Reshaping a minibinder against a Mut7-C domain protein

A phenylalanine on a target helix, flanked by basic side chains and a neighbouring loop, marked the binding site on this Mut7-C RNAse domain-containing protein from Flavobacteriaceae. All structures and binding outcomes described here were predicted by computer, not measured.

Target: MASATLNRRLRKFSESLFSKYKRSNKLPSTIIGVEHHEIQAVDHSGKYPKDLCTKLETELLKIAPLGEKGIDNYVGCCCEVRASNQLILLRLSIPISDLKFTRAIRPRTGQTIKRCQNCKQVFG

Starting binder, 69 residues: NEEDEEERLWDRLYRRYERIAQRAKRRIMRRARARGARSEEELSEEEQSEVFRIFMAMLFAMLRDFEEA

The predicted pose of the binder on its target:
Amino acid sequence: MASATLNRRLRKFSESLFSKYKRSNKLPSTIIGVEHHEIQAVDHSGKYPKDLCTKLETELLKIAPLGEKGIDNYVGCCCEVRASNQLILLRLSIPISDLKFTRAIRPRTGQTIKRCQNCKQVFG
Amino acid sequence: NEEDEEERLWDRLYRRYERIAQRAKRRIMRRARARGARSEEELSEEEQSEVFRIFMAMLFAMLRDFEEA
């Protein structure tokens, strides 16, 4: 279950995205928040991280090379991966299985977005 | 459980605010169609900005209400 403070962070992040992008077709497709105890991160879908931590890289490479099409989407580009990478880089000992996520949300519509098959394999 | 309750809350908020947002968007689309626009992609710059602001307000309201619940 995601904390109230994480949901507040996600709201502030969405506000910054709308301020930065002035048109709907420029908005990232999906946003998400992730936490482990007191450590939190938020991110949007986009390019896979250049500084991808070993823990996530190991799991993602079981699917396909980074940036290449995996089961549903390009490997490493989901908001779950990007947000999780930020969080794990703050504390490398965090197990992937201990991460707690908010809903994945499409900023353009407010719709909840189902976790893709690549990310189901990594995060469950 | 709590995850099911959060899902039901989000769904309730989505239904409420999506209805409001779509009503406002339909007003914009009606004006555009009266000028000959055939799709959302033919909206003027100002009309596109209006639609953008409508859905921005929707998402902001949903996240705020969800946070406060």

The binder's first helix laid W10 against the target's R103–T112 loop. Its second ran past target F18, with F52 near R23 and E67 beside R8 and R11. Each round was compared with the parent, the best design so far.

In the first round, grafting E2->L/F52->W onto the parent loosened its predicted grip. No reliable pose emerged. Binder E2 had only grazed target M1, whereas F52 had nestled among target F18, K22, R23, S24 and L27. An indole may have been too large there, although the replacements were not separated.

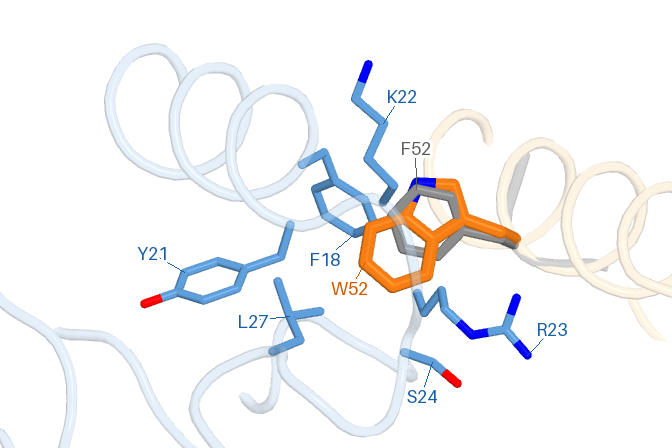
F52->W near target F18, K22 and R23, with the old side chain gray, the new one orange and target residues blue. Only one of the repeated predictions is pictured each time, with dashes for its possible hydrogen bonds; some don't hold up in repeat predictions, and the text doesn't count them.

The effect of E7->Q/F60->I was to raise predicted affinity. Binder E7 had scarcely reached target R103, while the neutral Q7 hydrogen-bonded to target T112. On the second helix, I60 kept the phenylalanine's contact with target E15 and added R11. Either replacement could have helped, and both entered the parent.

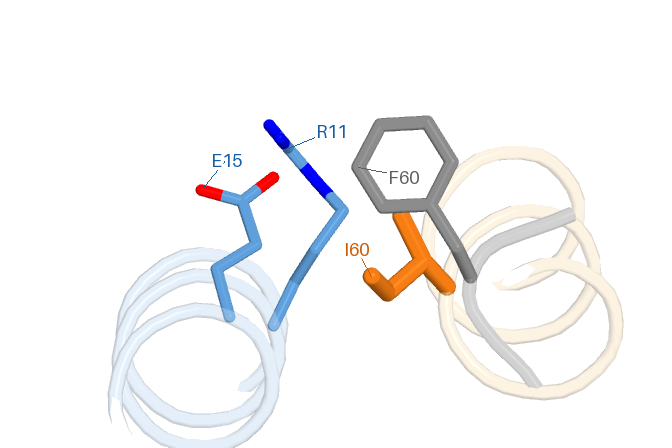
F60->I beside target R11 and E15.

Relative to this parent, E2->D made the modelled interaction neither stronger nor weaker. Neither acid held a steady contact with the target, so chain length probably mattered little. E2 stayed.

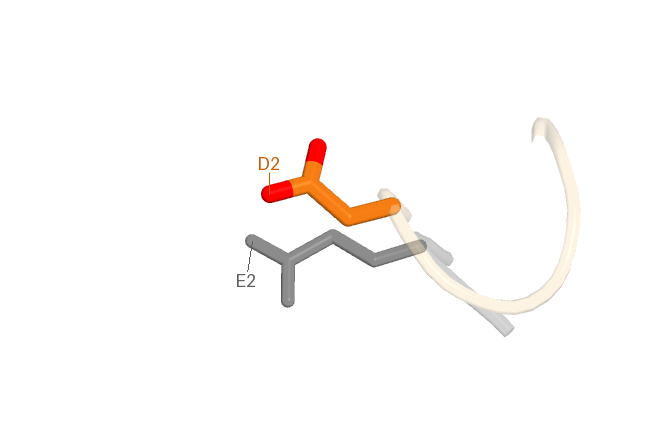
E2->D, with no target residue close enough to draw.

Introducing L59->I weakened the predicted hold. The leucine had rested on target P107, and isoleucine also reached F18, T109 and G110. Added contacts did not explain the decline; branching close to the backbone may have suited this helical position poorly. L59 was retained.

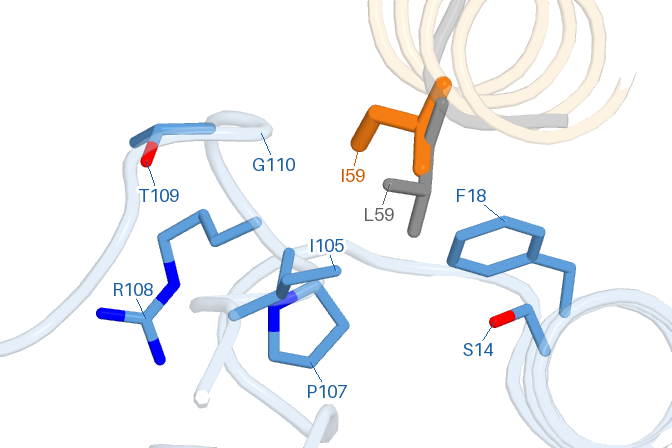
L59->I among target F18, P107, T109 and G110.

With M56->A, computed affinity rose. Methionine had touched target F18 and L27, and alanine kept only F18, but binder L59 now met F18 and I60 met target S14. The smaller side chain plausibly let the helix settle better. A56 was carried forward.

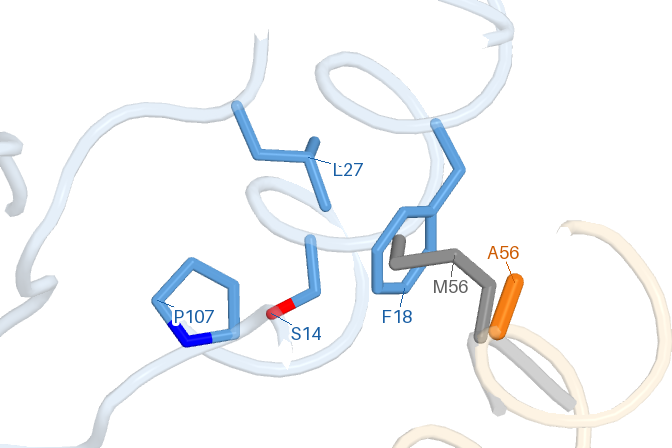
M56->A near target F18 and L27.

Compared with that parent, A56->R/E67->V made the predicted interaction far weaker. The complex could not be modelled reliably. A long cation had replaced the methyl group against target F18, and valine could not reproduce the salt bridges from binder E67 to target R8 and R11. Either could have been costly, and both were discarded.

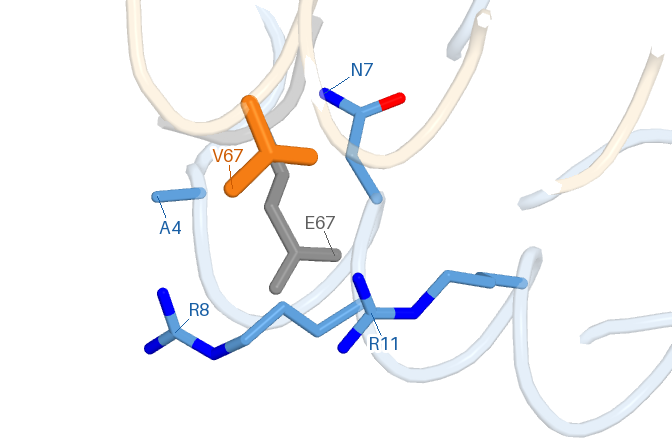
E67->V near target R8 and R11.

Adding Y14->N/E45->D tightened the modelled grip. Binder Y14 had lain against target G110 and Q111; the smaller N14 hydrogen-bonded to the T109 backbone, while binder M58 and M62 gained contact with the same loop. Either acid at position 45 merely brushed target R23, making N14 the likelier contributor. Both were kept.

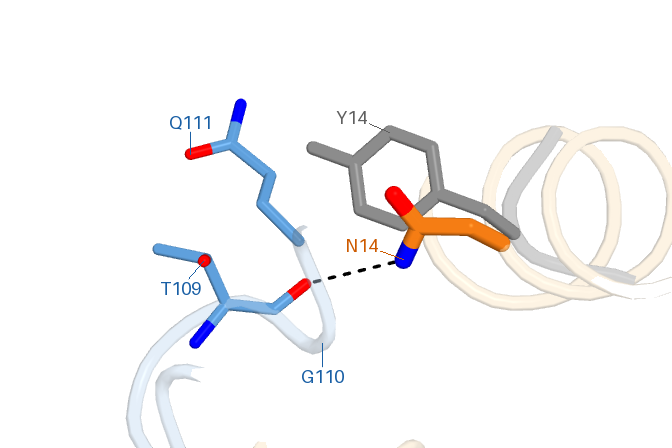
Y14->N beside target T109, G110 and Q111.

E2->S/S49->G left predicted affinity about the same. Binder position 2 lost its contact with target M1, and glycine gave up the hydrogen bond from S49 to target R23. Neither contact appeared essential, and the parent stood.

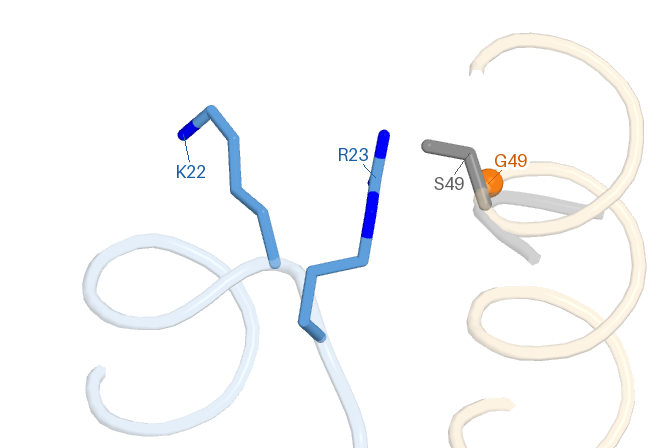
S49->G near target K22 and R23.

Against the same parent, E2->T/L59->Y made the computed interaction much weaker. T2 hardly reached target M1. Y59 kept the leucine's contacts with target F18 and P107, added I105 and G110, and hydrogen-bonded to S14. However, binder M58, I60 and F66 lost contacts, and binder R64 approached the like-charged target R11. Since position 2 had tolerated other changes, the bulky ring was the likelier cause. The pair was dropped.

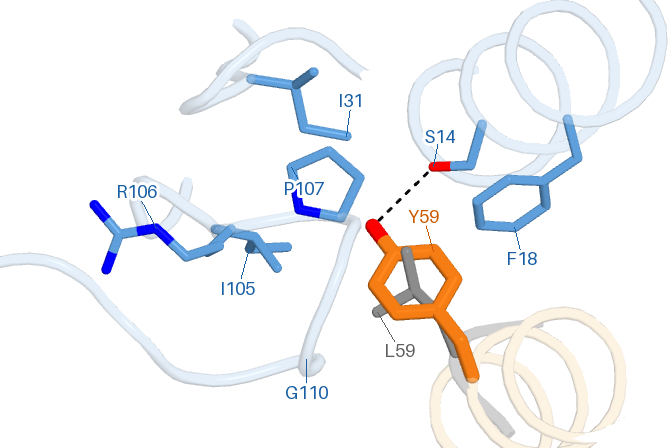
L59->Y among target S14, F18, I105, P107 and G110.

Placing S49->E on the parent improved its predicted grip. The serine's hydrogen bond to target R23 gave way to packing against K22. An acid probably suited this basic patch, although it formed no salt bridge. E49 joined the parent.

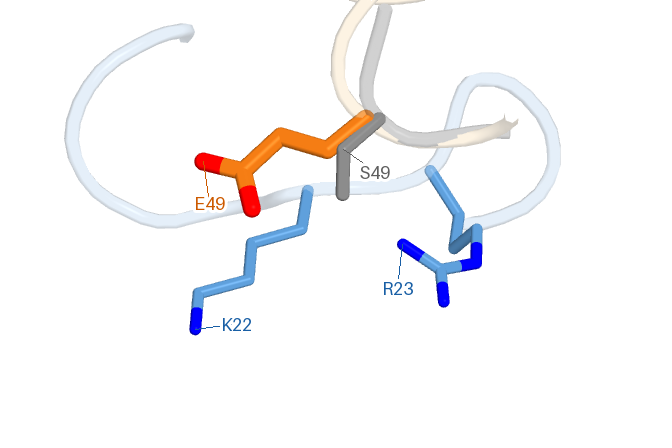
S49->E beside target K22 and R23.

The reversal A56->M sharply lowered expected affinity. Both side chains touched target F18, so the contacts did not explain the loss. It nevertheless agreed with the earlier gain from alanine, suggesting limited room here. A56 remained.

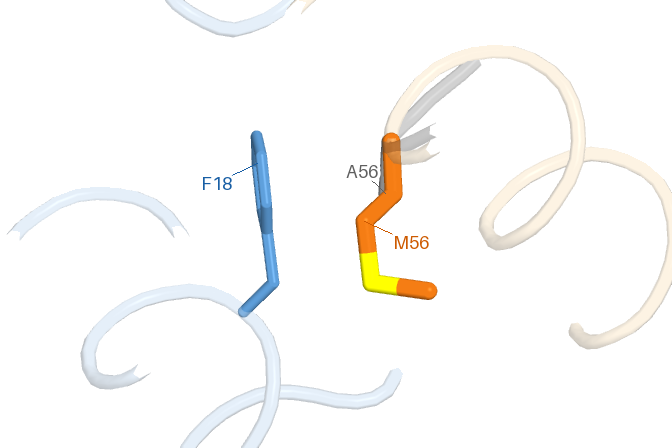
A56->M against target F18.

Measured against the parent's prediction, M62->F/E67->A made the interaction far weaker. Binder M62 had rested on target G110, which phenylalanine only skimmed, and A67 lost the salt bridges to target R8 and R11. Removing the acid had again accompanied a large decline, though again alongside another replacement. Neither was adopted.

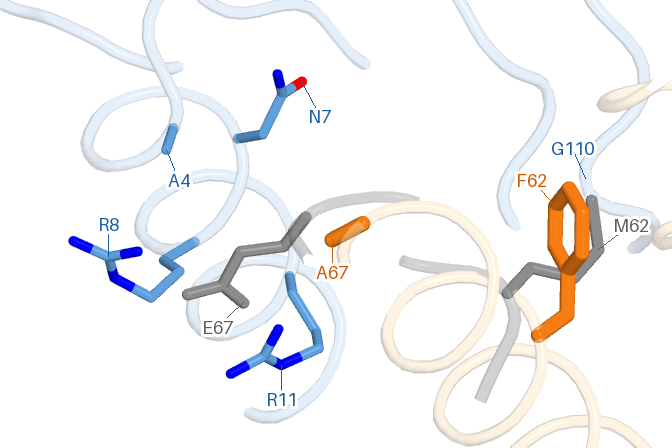
M62->F/E67->A, with target G110, R8 and R11.

Grafting on Q48->M left the modelled grip essentially unchanged. Methionine lost the glutamine's hydrogen bond to target R23 but still lay against that arginine, which may have sufficed. Q48 stayed.

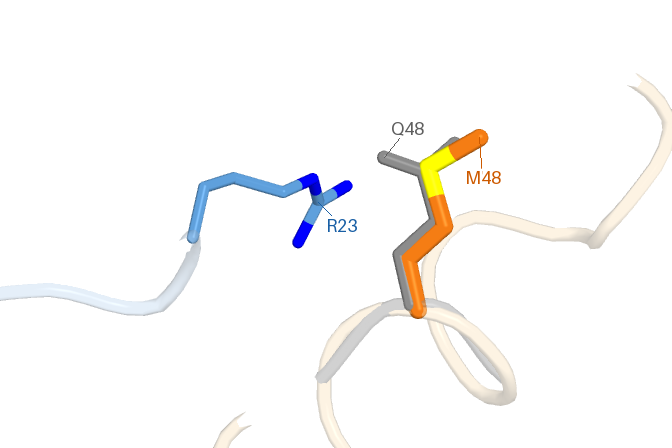
Q48->M beside target R23.

D45->E had little effect on predicted affinity. In this parent, D45 formed a salt bridge with target R23, which the longer glutamate scarcely contacted. The bridge seemed dispensable, supporting N14 as the source of the earlier paired gain. D45 was left in place.

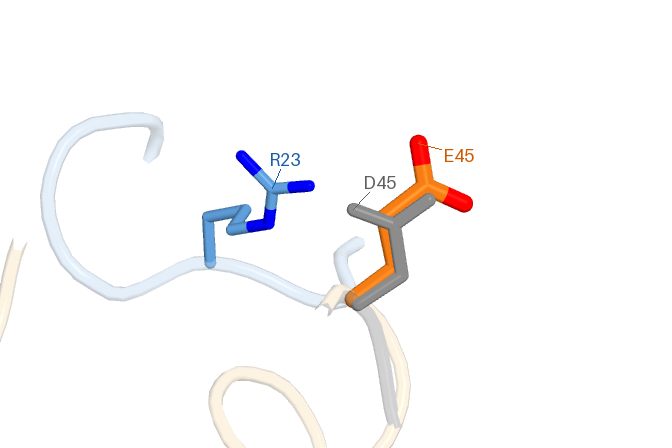
D45->E near target R23.

Relative to the parent, W10->I made the predicted interaction much weaker. No dependable pose was found. The tryptophan had covered target R103 and I105 and hydrogen-bonded to the G110 backbone. Isoleucine offered neither a broad ring nor a side-chain donor, which probably explained the loss. W10 was retained.

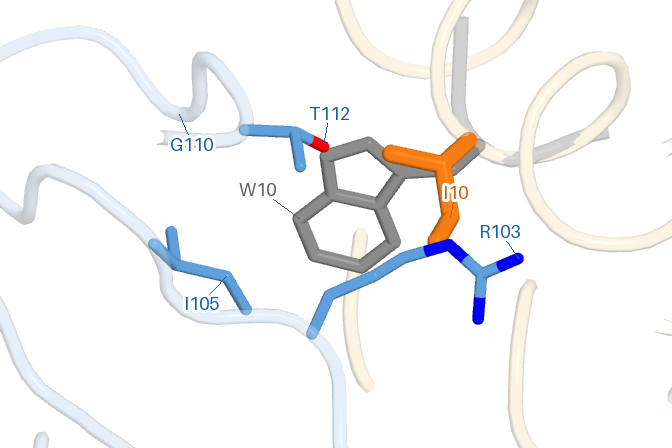
W10->I laid onto the parent's pose, near target R103, I105, G110 and T112.

Introducing Q7->R/E49->A loosened the computed hold. Binder Q7 had hydrogen-bonded to target R103 and T112, and E49 had leaned on target K22; neither successor kept a steady contact. Both replacements also made the binder more positive opposite basic residues, a possible further cost. The parent was unchanged.

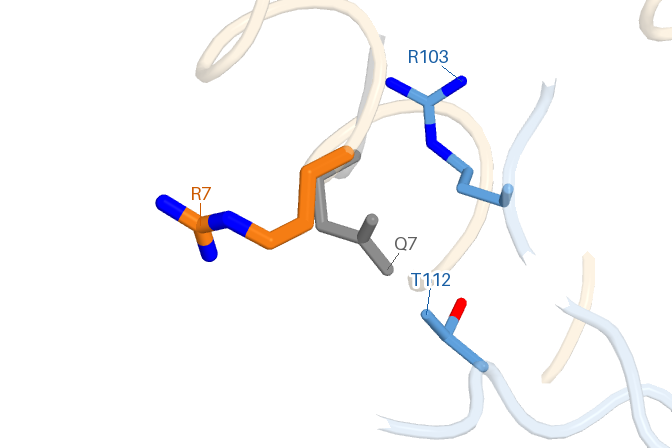
Q7->R near target R103 and T112.

The best design overall carried E7->Q/Y14->N/E45->D/S49->E/M56->A/F60->I. It was predicted to bind far better than the starting binder, with a confidently modelled interface.

Final binder: NEEDEEQRLWDRLNRRYERIAQRAKRRIMRRARARGARSEEELSDEEQEEVFRIFAAMLIAMLRDFEEA

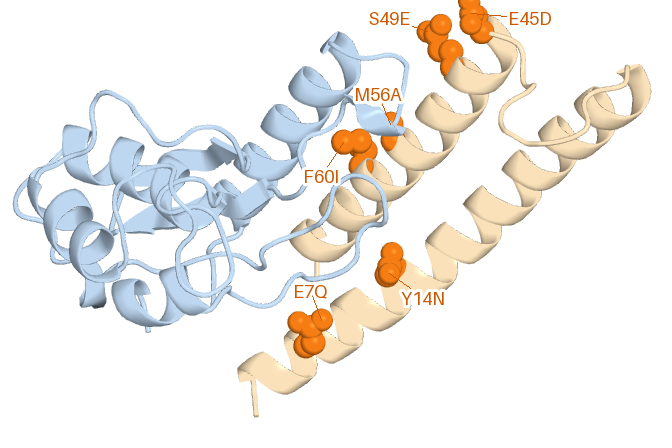
The final complex, with the target pale blue, the binder pale orange and side chains differing from the start as orange spheres.

Along the target's loop, the predictions favored tryptophan at binder position 10, supported by neutral hydrogen-bonding amides at 7 and 14. Around target F18, they favored a close fit: alanine at binder position 56 and leucine at 59, with F52 and I60 on either side. Opposite the target's basic patches, they favored glutamates at binder position 49, near K22, and at 67, near R8 and R11. The evidence for positions 7, 14, 52, 60 and 67 came from paired replacements and was less certain.

Binder positions 2, 45 and 48 tolerated the changes tried. The predictions argued against long side chains at 56, isoleucine or tyrosine at 59, and loss of the indole at 10, and more tentatively against enlarging 52 or 62 or adding positive charge. Around F18, fit appeared to matter more than the number of contacts.